Shaping a minibinder for a housefly glutathione S-transferase

A tryptophan, with its broad two-ring side chain, sits in a helix at the site considered here, among greasy neighbors and scattered charges. The target is the C-terminal domain of glutathione S-transferase 3 from Musca domestica. Every structure and binding effect below comes from prediction rather than measurement.

Target: CPKKRALINQRLYFDMGTLWKSYADYTYPQFRENKPADPELFKKFESALEFLNIFLSQSKYAAGQTMTLADLAILASVSTFDVVQMDLSKYEHILRWYNMLKDTAPGAAENWAGCLEMKKYF

Starting binder: SAKEEVKEIKELLEERIEKLKKEIKKAKASKKKTELQEALIEYAESIIELAEEALKKGDDSDDDDDYDKDISRFFMPYDRLRILLYLLKVLNR

The 93-residue binder meets the target with three helices. All substitutions are in the binder, and each mutant is compared with the parent, the best design so far.

What does Ala2Asn do to binding? Prediction: nothing notable; binding holds steady. Ala2, in helix 1, has no lasting target contact, while asparagine hydrogen-bonds to target Arg32. An exposed bond like this may merely replace one to water. The parent stays.

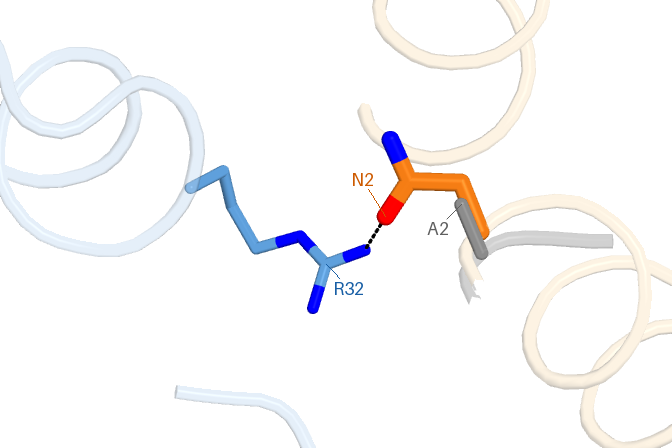
Ala2Asn near target Arg32, with the old side chain gray, the new one orange and target residues blue. Only one of the repeated predictions is pictured each time, with dashes for its possible hydrogen bonds; the discussion ignores those that don't recur across predictions.

Should Arg80Glu + Arg82His go into the affinity-maturation round? Prediction: no; the pair seems to undermine binding. In helix 3, Arg80 forms a salt bridge with target Asp15 and a hydrogen bond with Ser77, while Arg82 bonds to the backbone of target Asn111. The mutant has no reliable modelled pose. Glutamate facing Asp15 could be repelled, but either substitution may be responsible.

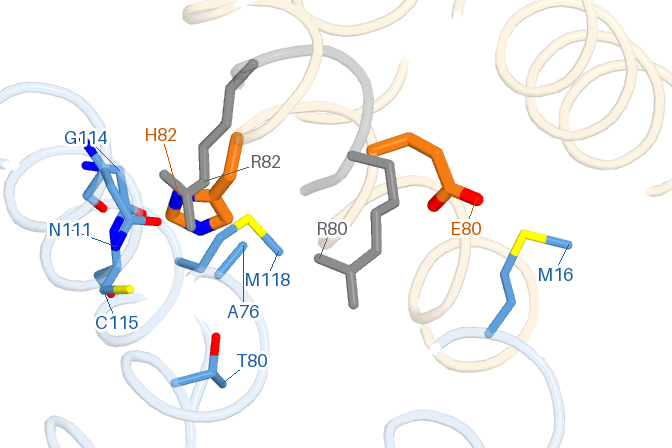
Arg80Glu + Arg82His laid onto the parent's pose, near target Ala76, Thr80, Asn111 and Gly114.

Suppose someone swaps in Glu5Trp + Tyr43Trp. Is that an upgrade for binding? Prediction: no, a downgrade. Glu5 in helix 1 pairs with target Arg32, and Tyr43 in helix 2 rests on target Leu12 and Leu69. The mutant cannot be placed with confidence, so lost charge and excess bulk are only suspects.

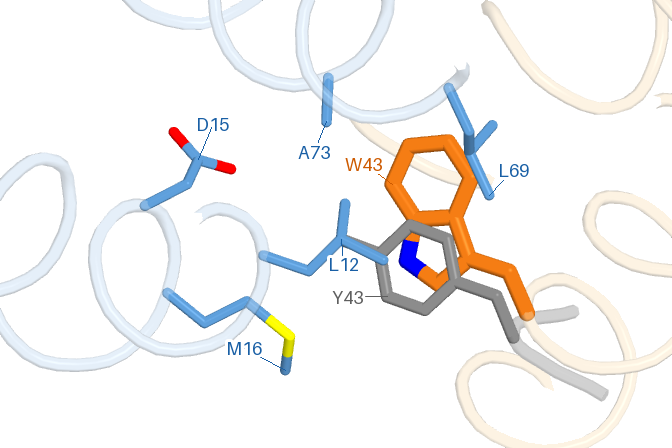
Tyr43Trp near target Leu12, Met16 and Leu69.

Would Glu5Tyr + Arg82Ile bind more weakly than the parent, or more strongly? Prediction: more weakly, most likely. Tyrosine cannot keep the salt bridge to target Arg32, and isoleucine's side chain cannot hydrogen-bond to target Asn111. With no dependable pose, either loss might explain it.

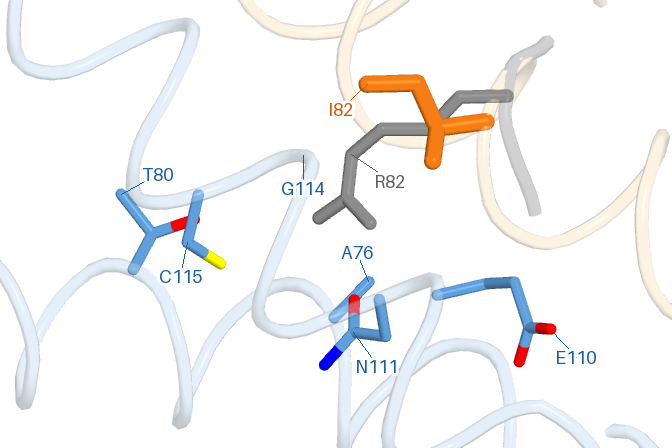
Arg82Ile near target Glu110, Asn111 and Gly114.

What does Asp79Lys do to binding? Prediction: it strengthens binding. Asp79, in helix 3, only grazes target Trp20 and Thr80. Lysine hydrogen-bonds to Thr80 and lies against target Met118, so its longer reach probably helps. Binder Arg82 also gains a salt bridge to target Glu117, though binder Leu36, Leu40 and Leu87 lose their packing. This mutant becomes the parent.

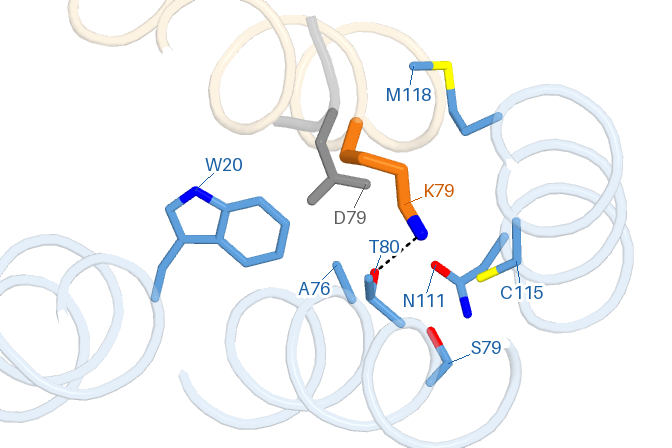
Asp79Lys near target Trp20, Thr80 and Met118.

Should Ser72Asn go into the maturation round? Prediction: no; it seems to weaken binding. Serine and asparagine both lean on target Tyr28 from helix 3, so the contacts do not explain the drop.

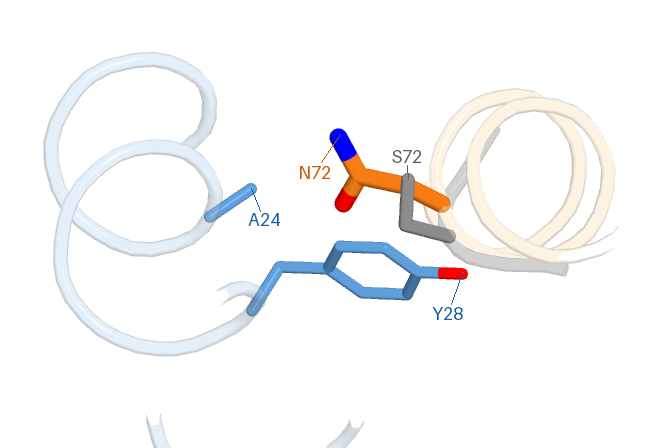
Ser72Asn beside target Ala24 and Tyr28.

Suppose someone swaps in Tyr43Arg + Arg80Gln. Is that an upgrade? Prediction: no, a large downgrade in binding. Arginine puts a charge where a ring meets target Leu12 and Leu69, and glutamine forfeits the salt bridge to target Asp15. Both look costly, but no trustworthy pose emerges.

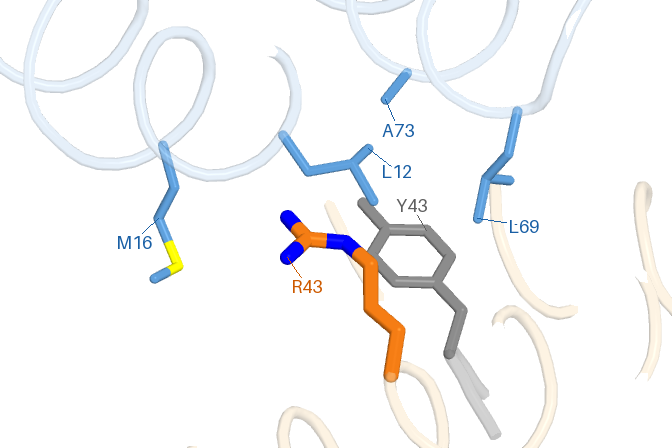
Tyr43Arg near target Leu12, Met16 and Leu69.

Would Leu12Tyr + Arg80Ile bind more weakly or more strongly? Prediction: far more weakly, most likely. Binder Leu12, in helix 1, just brushes target Glu117 and Tyr121. Isoleucine at binder position 80 offers nothing polar to target Asp15 or Ser77. The mutant's placement is uncertain, and the two effects cannot be separated.

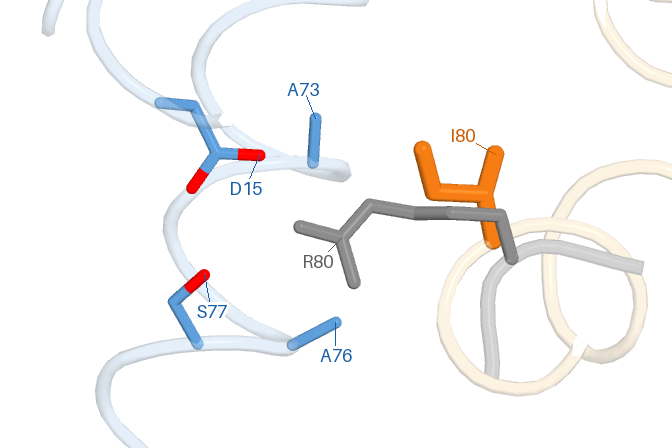
Arg80Ile near target Asp15, Ala76 and Ser77.

What does Ala39Phe + Met76Phe do to binding? Prediction: it greatly strengthens binding. In helix 2, Ala39 hardly reaches target Leu69, whereas phenylalanine spreads over target Arg5, Ile8 and Asn9. In helix 3, Phe76 keeps methionine's partners, target Met16 and Trp20. Binder Lys79 trades its bond to target Thr80 for a salt bridge with Asp15 and packing against Trp20. The rings plausibly bury more surface, though neither can be credited alone. This mutant becomes the parent.

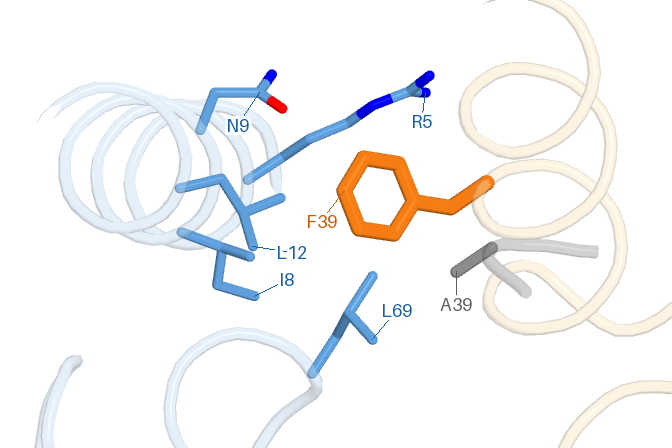
Ala39Phe near target Arg5, Ile8, Asn9 and Leu69.

Should Lys79Tyr go into the maturation round? Prediction: no; it seems to undermine binding badly. Tyrosine fits against target Trp20, Thr80, Gly114, Cys115 and Met118, but gives up lysine's links to target Asp15 and Ser77. Further along helix 3, binder Tyr86 loses its hydrogen bond to the backbone of target Gly107. Perhaps the ring disturbs how this parent's helix sits.

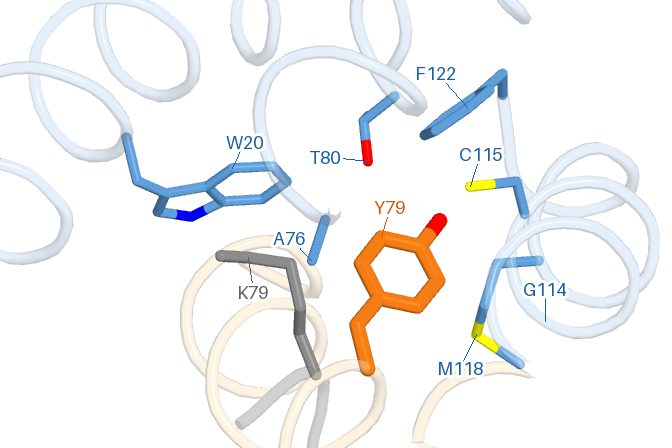
Lys79Tyr among target Trp20, Thr80, Cys115 and Met118.

Suppose someone swaps in Leu12Phe. Is that an upgrade for binding? Prediction: no, a steep downgrade. Binder Leu12 makes only glancing contact with target Tyr121, and the mutant has no convincing pose. Since the Leu12Tyr mutant also fares badly, there may be no room for a ring here.

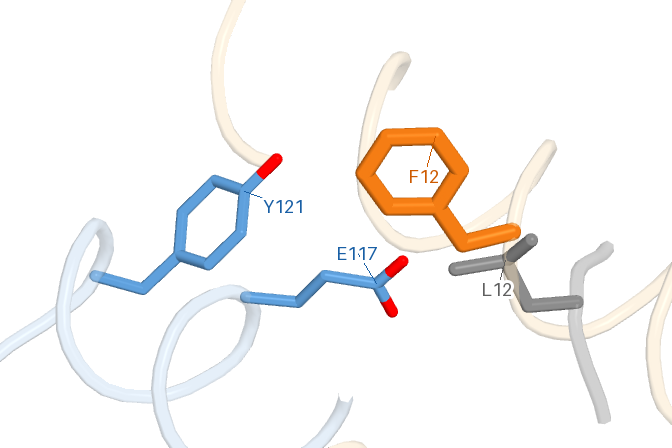
Leu12Phe near target Glu117 and Tyr121.

Would Glu42Lys bind more weakly or more strongly? Prediction: much more weakly, most likely. Glu42, in helix 2, salt-bridges target Arg5 in the starting design, though it scarcely touches it in this parent. The mutant's pose is unresolved, but repulsion between lysine and Arg5 is a reasonable guess.

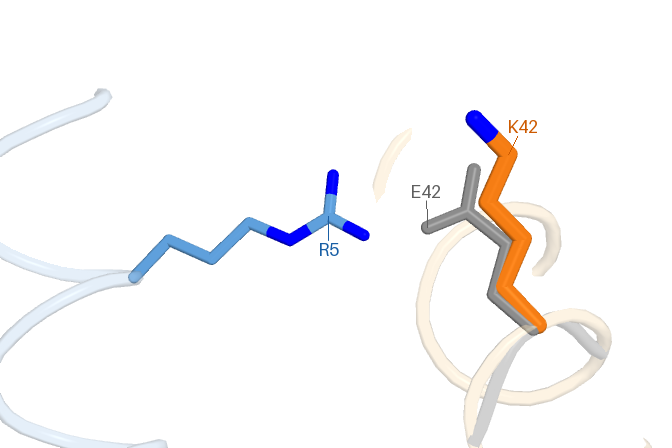
Glu42Lys laid onto the parent's pose, beside target Arg5.

What does Glu5Phe + Ser72Phe do to binding? Prediction: it weakens binding. Binder Phe5 still touches target Tyr121 but loses the salt bridge to Arg32. Binder Phe72 extends serine's contact with target Tyr28 to Ala24 and Thr27, while binder Lys79 lets go of target Asp15 and Trp20. The added packing apparently fails to repay these losses.

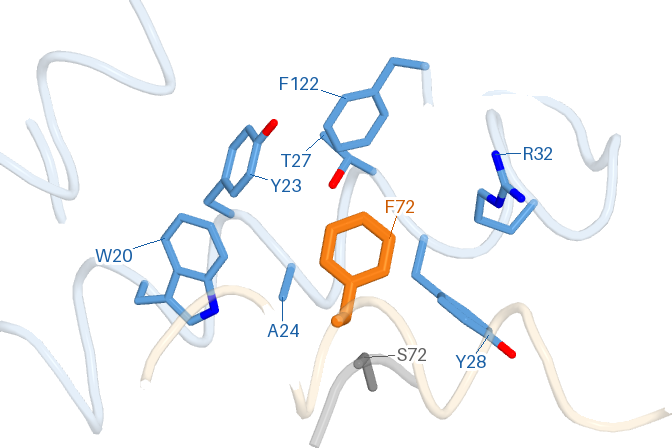
Ser72Phe near target Ala24, Thr27 and Tyr28.

Should Asp70Met + Phe76Ile go into the maturation round? Prediction: no; the pair seems to damage binding severely. Binder Asp70, in helix 3, has no stable target contact, whereas Phe76 lies on target Met16 and Trp20. Branched isoleucine may cover them poorly, but no firm pose confirms this, and Asp70Met could contribute.

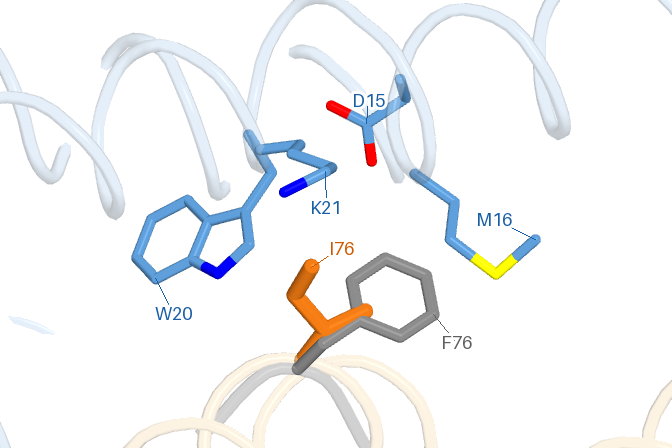
Phe76Ile laid onto the parent's pose, near target Asp15, Met16 and Trp20.

Suppose someone swaps in Phe76His + Arg82His. Is that an upgrade for binding? Prediction: no, a major downgrade. Binder His76 touches and hydrogen-bonds to target Trp20 but loses Met16. Binder His82 keeps arginine's contact with target Gly114 and adds Asn111. Elsewhere, binder Asp68 comes close to the like-charged target Glu33. A polar ring may suit the greasy patch poorly, though the blame cannot be divided.

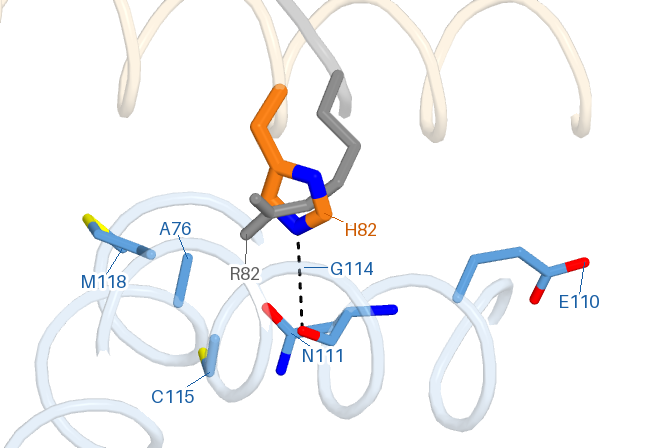
Arg82His near target Glu110, Asn111 and Gly114.

Would Lys79Tyr + Tyr86Ala bind more weakly or more strongly? Prediction: more strongly, most likely. Binder Tyr79 again trades lysine's polar links for packing on target Trp20, Thr80, Gly114, Cys115 and Met118. Binder Ala86 keeps target Glu110 but gives up tyrosine's contacts with the loop at Pro106 and Gly107. Since Lys79Tyr alone fares so badly in the same parent, Tyr86Ala makes the difference, perhaps by letting helix 3 settle around the new ring. Its effect alone is untested. Both substitutions are kept.

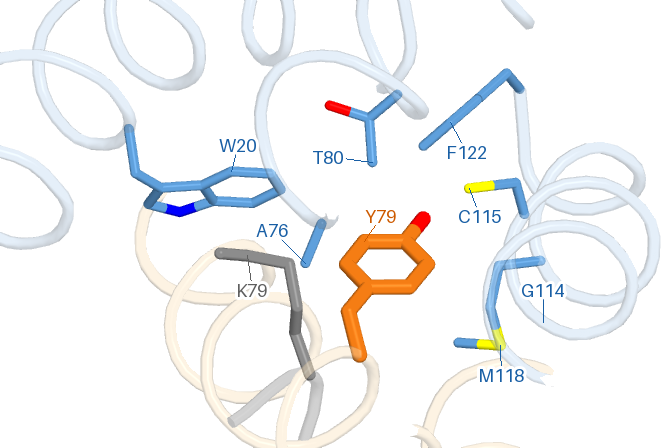
Lys79Tyr, from the double mutant, among target Trp20, Gly114, Cys115 and Met118.

That mutant is the best overall. It carries Ala39Phe, Met76Phe, Asp79Tyr and Tyr86Ala relative to the start, and is predicted to bind far better, with a confidently modelled interface.

Final binder: SAKEEVKEIKELLEERIEKLKKEIKKAKASKKKTELQEFLIEYAESIIELAEEALKKGDDSDDDDDYDKDISRFFFPYYRLRILLALLKVLNR

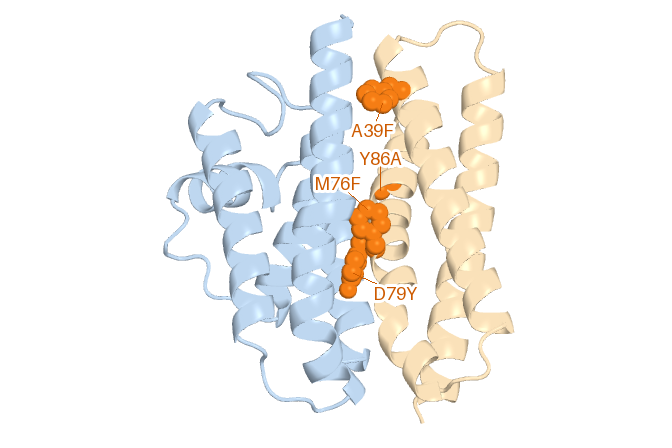
The whole final complex, with the target pale blue, the binder pale orange and side chains that differ from the start as orange spheres.

What does this target want from a binder? The predictions favor an aromatic center on helix 3, with binder Phe75, Phe76 and Tyr79 gathered around target Trp20 and reaching Met16, Tyr28 and Met118. Tyrosine at binder position 79 is favored together with small alanine at 86; with tyrosine at 86, lysine does better at 79. On helix 2, binder Phe39 and Tyr43 cover the patch around target Ile8, Leu12 and Leu69.

Around these rings, the predictions favor complementary charges: binder Glu5 with target Arg32, Glu42 with Arg5, Arg80 with Asp15, and Arg82 with Glu110 and Glu117. They argue against lysine at binder position 42, asparagine at 72 and a ring at 12, where leucine serves. Replacing the charges at binder positions 5, 80 or 82, or the rings at 43 or 76, also looks unfavorable, though that evidence comes only from double mutants.